# Substitutions in a minibinder against a GFA family protein

The surface this binder covers is a patch of strands, edged by loops and a helix, on a GFA family protein from Pseudomonadota. The binder has 77 residues and three helices.

Target sequence: MERTASCLCGDLRITVDGDPAQVNMCSCTECQRRSGSAFQLGTFFQESQIKAIEGESRIYTRTGGSGNAIDLHFCPTCGVSVYFRPAARPSIVGIHGGCFADPDFPAPNTAGWNKHKHDWVVIPDGTEGFDENPQ

Starting binder: GNEAAQKLNKYYQKILAEFDKAPGLPEEFIEKWDKEVFFPMYQIDESPDASPKSIKALMATMKKLKAEFDELVKKAQ

Modelled complex:
Amino acid sequence: MERTASCLCGDLRITVDGDPAQVNMCSCTECQRRSGSAFQLGTFFQESQIKAIEGESRIYTRTGGSGNAIDLHFCPTCGVSVYFRPAARPSIVGIHGGCFADPDFPAPNTAGWNKHKHDWVVIPDGTEGFDENPQ
Amino acid sequence: GNEAAQKLNKYYQKILAEFDKAPGLPEEFIEKWDKEVFFPMYQIDESPDASPKSIKALMATMKKLKAEFDELVKKAQ
């Protein structure tokens, strides 16, 4: 099954084949800021699942808490961040789940950084929640 | 803070370098590493605030998987 994630204007697109290896709701404050949302929905795929990346992206590089770079790819036209590449594992690509715009997209199996979660955000049944990260 | 997370990352990188030298690691083991080590490592990187408890737990998981890796290499020889 192919899945395409897109920015708002449609210029930046990434197409993957198959299911994500992991889907995570992250409520850390940096994820809230970078998504402009109450949480970031991170979906993780193997690099080998990528069928196409189309359009140009610009990159914002952040340094993670352990020192690993994370490259955030966003559309230079509309500003929407679509996918990200963690330097700690080049074989894995992250895609912002909202960019699929698919209500049938797989639900999160984990919810991280719940100690910063808004009280009104509900963790779905079947999603494993953590104050910080999986133990 | 950052010192504990940086030490964790140094150990992570050391183990990955050993994996790169080992031919024929099972896909199953690689998938387990990504799920049990990489993803929690990425979660630590999401925030500057990871607690010593979270870092210690991931260090223990990495040591466990390193032992599994060593057994896989031993059996392949």

Each reported effect rests on a modelled interface, so structures and outcomes alike are computed, not measured. Every step is compared with its parent, the best design so far. Substitutions come in pairs, so each outcome belongs to the pair.

## Step 1: D34E and D45A

Would D34E with D45A be considered an affinity-maturing change?

Prediction: No, it erodes affinity.

In the binder's second helix, Asp45 hydrogen-bonds to target Gly65, Ser66 and Asn68. Alanine has no carboxylate and keeps only a backbone bond to Ser66, which probably explains the loss. Binder Glu34 retains the salt bridge to target Arg89 and adds a hydrogen bond to Gln46, yet the parent stays.

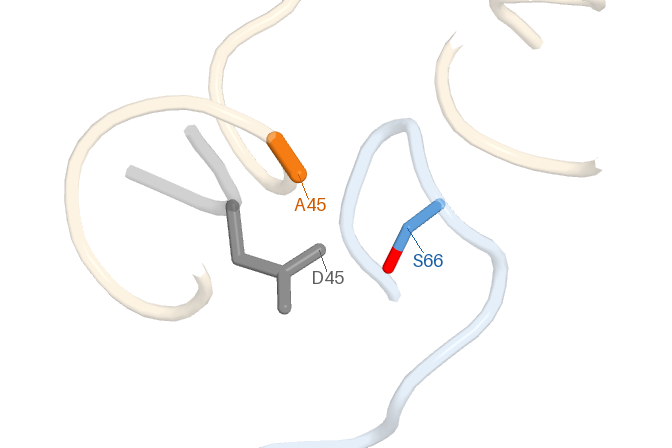
D45A beside target Ser66, with the old binder laid onto the new pose; the old side chain is gray, the new one orange and target residues blue. Here and below, any dashes link polar atoms that lie close in one sampled model; some don't hold up in repeat predictions, and the text doesn't count them.

## Step 2: F38M and I44S

Should F38M with I44S be considered a gain-of-binding variant?

Prediction: No, it loses binding.

Binder Phe38, in the second helix, rests against target Pro86, Ala88, Arg89 and Ile92. Methionine keeps only Arg89, suggesting that a flexible chain covers this patch less well than a flat ring. Binder position 44 only grazes the target either way. The pair is dropped.

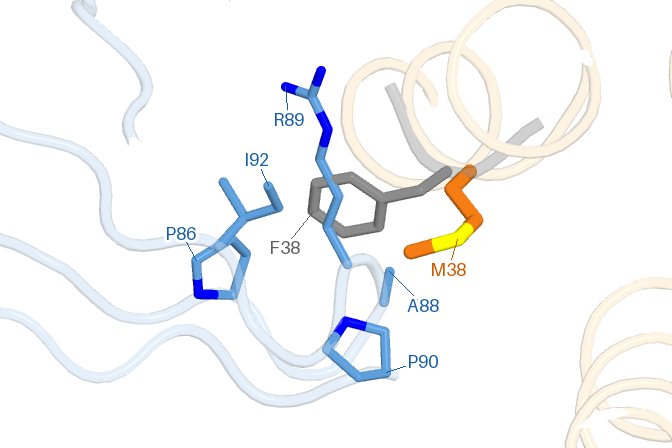
F38M with target Pro86, Ala88, Arg89 and Ile92.

## Step 3: Q6F and Y42H

Would Q6F with Y42H leave the binder holding the target any differently?

Prediction: Yes, more strongly.

In the binder's first helix, Gln6 hardly reaches target Ser66, whereas phenylalanine lies against Ser66 and Gly67. Glycine leaves its backbone exposed, which may suit a ring. In the second helix, His42 keeps target Phe44 and Phe84 but gives up tyrosine's hydrogen bond to Arg34 and its contacts with Ile70 and Pro86, so contacts alone show no benefit there. Both substitutions carry forward.

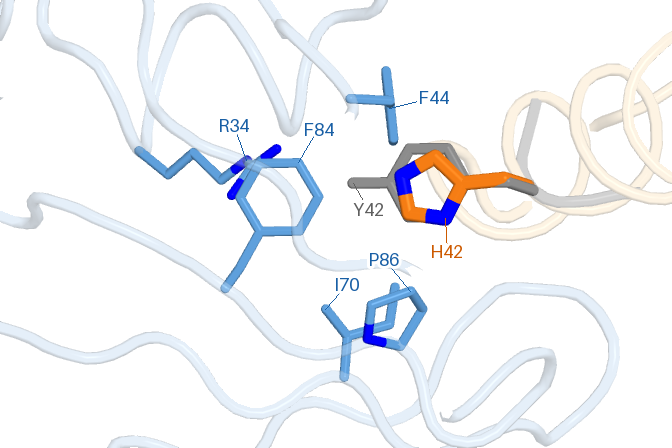
Y42H with target Arg34, Phe44, Ile70, Phe84 and Pro86.

## Step 4: F39N and D45W

Do F39N and D45W improve complementarity with the target?

Prediction: No, binding worsens greatly.

The variant cannot be placed reliably, so its contacts are unknown. In the parent, binder Phe39, in the second helix, touches target Gln22, Phe44 and Ile92. Asparagine plausibly offers too little nonpolar surface there, while tryptophan may crowd the target turn that Asp45 bonds to. Neither is kept.

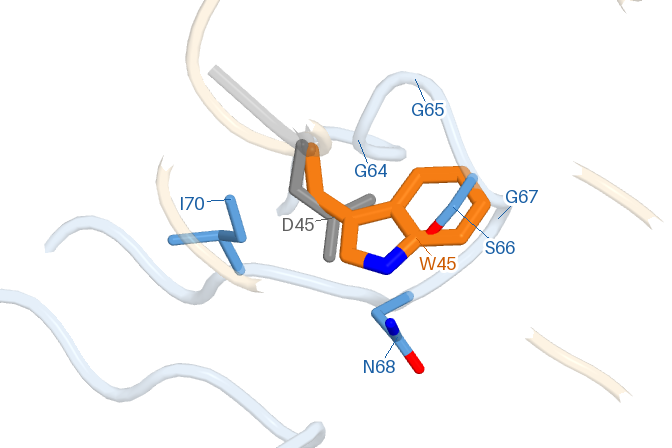
D45W laid onto the parent's pose, beside target Gly64 through Asn68 and Ile70.

## Step 5: F38T and D45R

Do F38T and D45R hurt binding?

Prediction: Yes, they hurt it badly.

Again, no trustworthy pose emerges. Threonine removes the binder's ring from the target's Pro86 and Ile92 patch. Arginine replaces the short, negative Asp45 with a long, positive chain that cannot accept the same hydrogen bonds. Either could be responsible, and the parent stands.

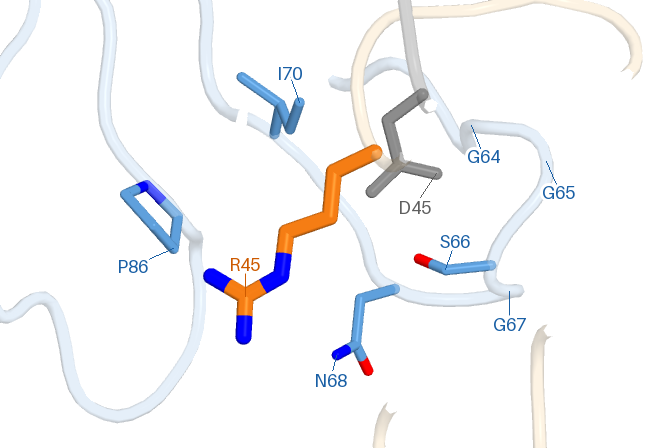
D45R with target Gly64 through Asn68, Ile70 and Pro86.

## Step 6: L16V and S51D

Does the L16V, S51D variant represent an improvement in binding?

Prediction: No, a regression.

Ser51, in the binder loop after the second helix, hydrogen-bonds to target Glu132. Aspartate loses that bonding and sets one negative charge beside another, a likely penalty. Binder Ser54 also loses its bond to Glu132. In the first helix, Leu16 skims target Ala88 and Arg89, while the shorter valine makes no lasting contact. Both are discarded.

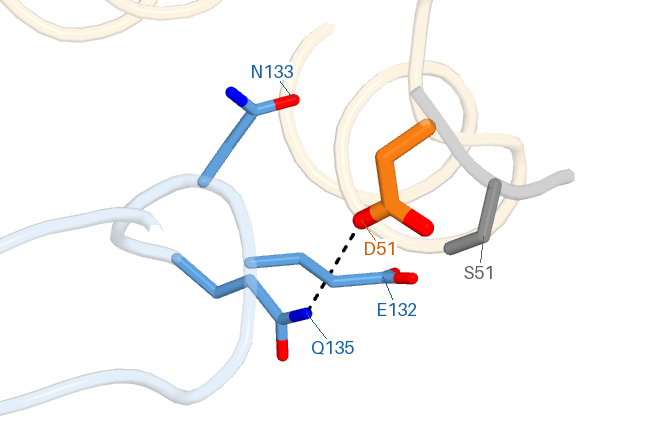
S51D with target Glu132, Asn133 and Gln135.

## Step 7: H42I and D49Y

Would H42I with D49Y count as affinity maturation?

Prediction: No, affinity falls sharply.

Binder Ile42 keeps target Phe44 but trades Phe84 for Pro86; a branched chain may fit between these aromatics less well than histidine. In the binder loop, Tyr49 gains contact with target Trp113 and a backbone bond to Asn133, where aspartate was only marginally involved. Meanwhile, binder Phe6 and Asn9 lose target Ser66, suggesting that the disturbance spreads to the first helix. The parent remains.

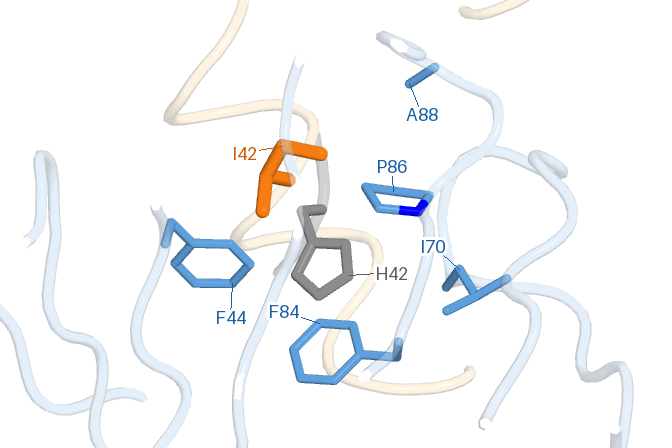
H42I with target Phe44, Ile70, Phe84, Pro86 and Ala88.

## Step 8: I30E and Q43M

Is I30E with Q43M a gain-of-binding variant?

Prediction: Yes, it gains binding.

Both sit in the binder's second helix. Met43 gives up glutamine's hydrogen bond to target Asn24 but nestles against Asn24, Cys26, Gly112, Trp113, Asn133 and Pro134, keeping the backbone bond to Trp113. A flexible, nonpolar chain seems to fill this pocket well. Binder Glu30 forms a salt bridge with target Arg89, which isoleucine scarcely reaches. Either may contribute, and both join the parent.

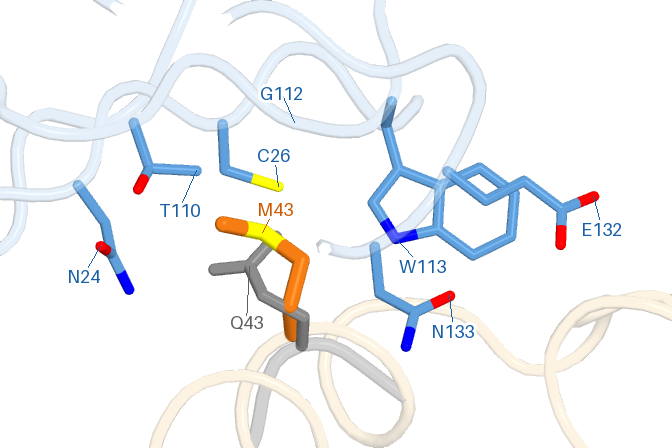
Q43M with target Asn24, Cys26, Gly112, Trp113 and Asn133.

## Step 9: W33Y and H42Y

Would W33Y with H42Y bind the target any differently from the parent?

Prediction: Yes, more weakly.

In the binder's second helix, Tyr33 meets target Arg89 more fully than tryptophan does. Tyr42 adds target Pro86 to the Phe44, Ile70 and Phe84 that histidine touches in this parent. However, neighboring binder Met43 loses its packing with target Cys26, Gly112 and Trp113. The larger ring at 42 may unsettle it, though W33Y could also be involved. The pair is dropped.

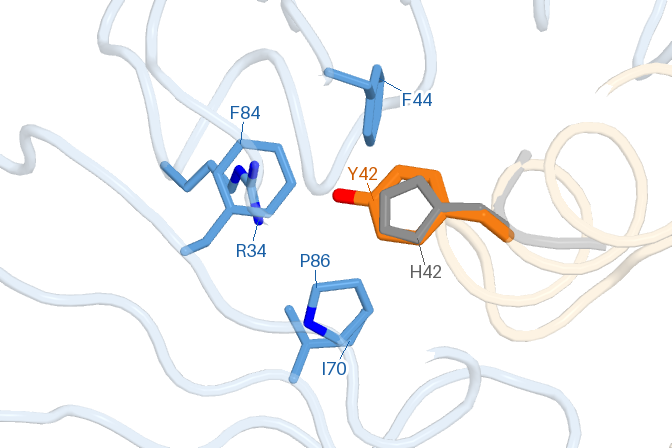
H42Y with target Arg34, Phe44, Ile70, Phe84 and Pro86.

## Step 10: L16M and M41L

Do L16M and M41L improve complementarity at the interface?

Prediction: Yes, binding improves.

The binder's longer Met16 settles against target Arg89, whose nonpolar stem can suit methionine. Binder position 41, in the second helix, only brushes target Ser66 and Asn68 before and after, so contacts reveal no role for it. Binder Asp45 regains a backbone bond to target Arg62 that is lost in step 8, while binder Glu30 loses its salt bridge. Both substitutions carry forward.

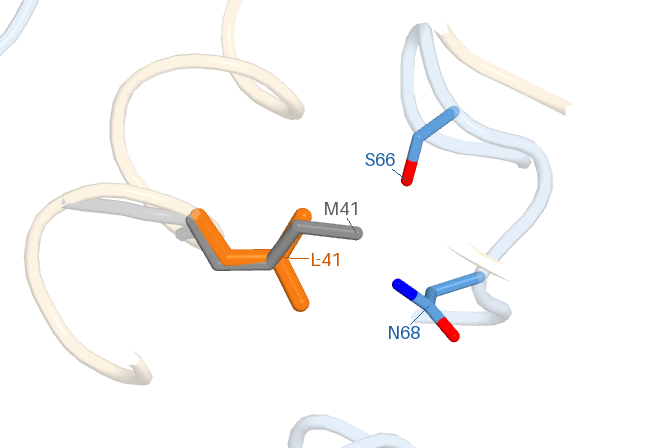
M41L with target Ser66 and Asn68.

## Step 11: D45N and A57F

Do D45N and A57F hurt binding?

Prediction: Yes, they hurt it.

Asparagine is nearly aspartate's shape, yet binder Asn45 loses the hydrogen bonds to target Gly65, Ser66 and Asn68. The turn appears to prefer a charged acceptor to a neutral amide. Binder Ala5 and Phe6 also lose contact with that turn. Phe57, in the binder's third helix, makes fuller contact with target Gln135 than alanine does, but the parent stays.

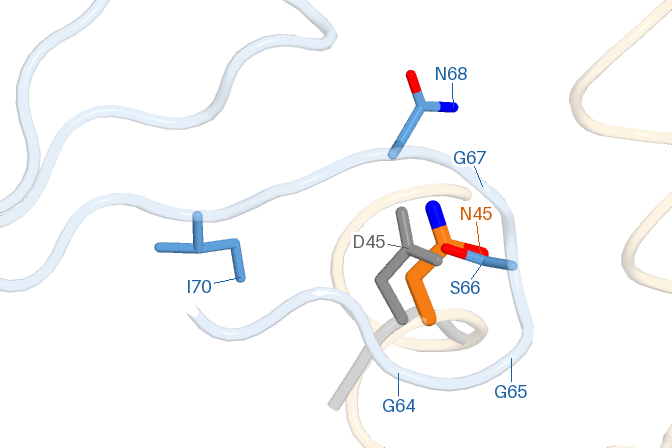
D45N with target Gly64 through Asn68 and Ile70.

## Step 12: L41V and A50L

Is the L41V, A50L variant an improvement in binding?

Prediction: No, a large regression.

Ala50, in the binder loop, tucks against target Trp113. Leucine touches Asn133 instead, perhaps because it is too bulky for alanine's place, and binder Phe39 and Met43 shift their contacts. Binder Val41 stays as peripheral as leucine, although valine is generally less favorable in a helix. Neither is kept.

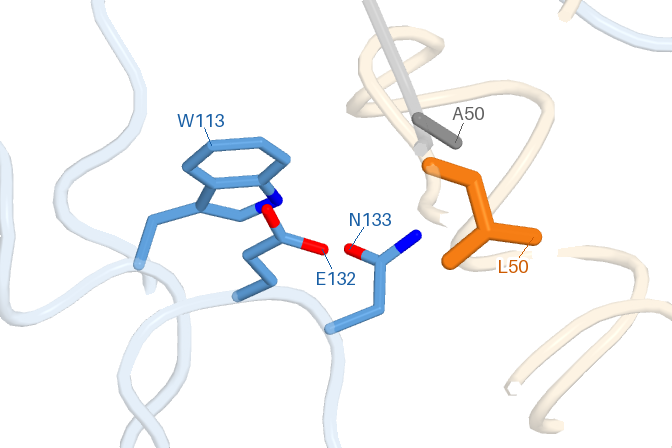
A50L with target Trp113, Glu132 and Asn133.

## Step 13: M43Q and D45L

Would M43Q with D45L be considered affinity-maturing?

Prediction: No, it erodes affinity severely.

Binder Gln43 hydrogen-bonds to target Asn24 and the Glu132 backbone but loses methionine's contact with Cys26 and Pro134. Binder Leu45 touches target Ser66 and Asn68 without bonding to them, and binder Asn9 loses its bond to Asn68. Covering those polar groups with a nonpolar chain is probably costly. The parent is retained.

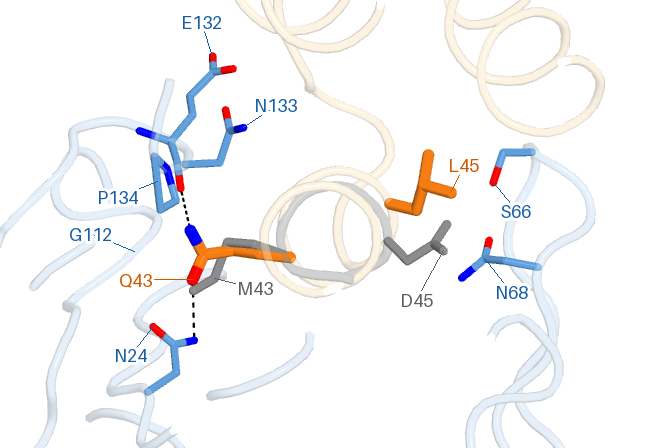
M43Q and D45L with target Asn24, Ser66, Asn68, Gly112 and Glu132 through Pro134.

## Step 14: P40L and A50R

Should P40L with A50R be considered a gain-of-binding variant?

Prediction: No, it loses binding.

Position 40, in the binder's second helix, touches target Pro134 as either proline or leucine. Binder Arg50 leaves target Trp113 for Gly65, and binder Met43 loses Cys26, Gly112 and its backbone bond to Trp113. As in step 12, a larger residue at 50 seems to disturb this corner. The pair is discarded.

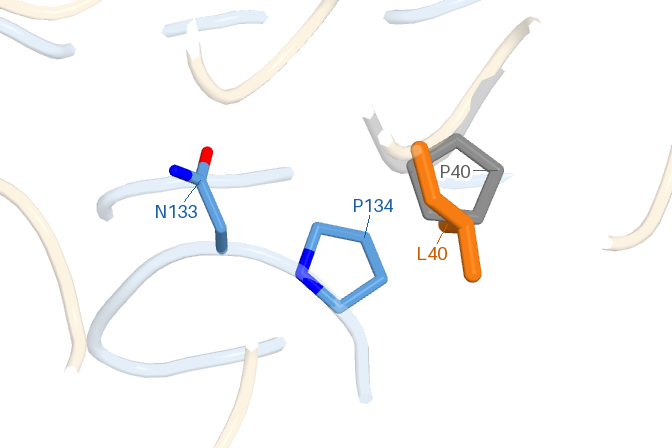
P40L with target Asn133 and Pro134.

## Step 15: F38L and L41Y

Would F38L with L41Y change how the binder holds the target?

Prediction: Yes, it binds far more weakly.

Binder Leu38 only grazes the target, giving up phenylalanine's close fit with Pro86, Ala88, Arg89 and Ile92. Binder Tyr41 reaches target Arg89, the pose shifts, and binder Phe6 leaves target Ser66 and Gly67. Nonpolar character alone seems insufficient at 38, although the added bulk at 41 could also drive the shift. The parent stands.

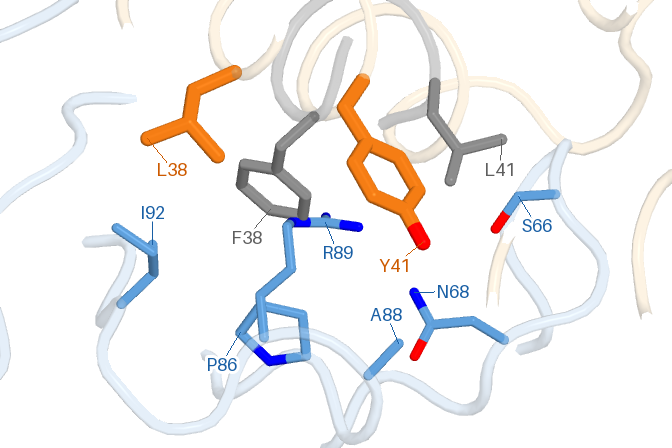
F38L and L41Y with target Ser66, Asn68, Pro86, Ala88, Arg89 and Ile92.

## Step 16: F6T and D49M

Do F6T and D49M improve complementarity with the target?

Prediction: No, binding worsens.

Binder Thr6 makes no stable contact where phenylalanine covers target Ser66 and Gly67, and binder Ala5 also loses Ser66. Binder position 49 stays at the fringe as methionine. The missing ring is the likelier cause, consistent with step 3. Neither substitution carries forward.

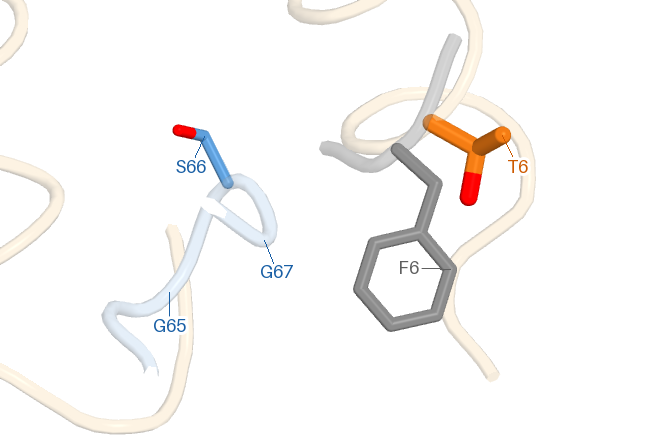
F6T with target Gly65, Ser66 and Gly67.

## The final design

The best design comes from step 10 and carries Q6F, L16M, I30E, M41L, Y42H and Q43M. Its interface is confidently modelled, and it is predicted to bind far better than the start.

Final binder: GNEAAFKLNKYYQKIMAEFDKAPGLPEEFEEKWDKEVFFPLHMIDESPDASPKSIKALMATMKKLKAEFDELVKKAQ

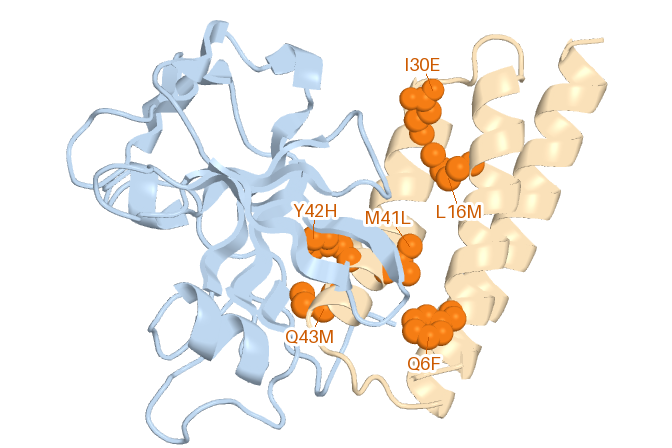
The final complex, with the target pale blue, the binder pale orange and side chains that differ from the start as orange spheres.

## What this target wants

The predictions favor an interface carried by the binder's second helix, with the caution that no substitution is tested alone. Aspartate at 45 bonds to the target's Gly65–Asn68 turn, and every variant replacing it fares worse. Phenylalanine at 38 covers the target's Pro86 and Ile92 patch, with Phe39 alongside. Histidine is favored at 42, against target Phe44 and Phe84, and methionine at 43, in the pocket by target Cys26 and Trp113. Binder Asp34 and Glu46, retained from the start, pair with target arginines.

Around this core, the predictions favor a ring at binder position 6, methionine at 16, leucine at 41, a small residue at 50 and a neutral hydrogen-bonding residue at 51. They argue against losing the rings at 38 and 39, enlarging 50, or placing negative charge beside target Glu132. A new contact is also worth little if the substitution pulls its neighbors away from theirs.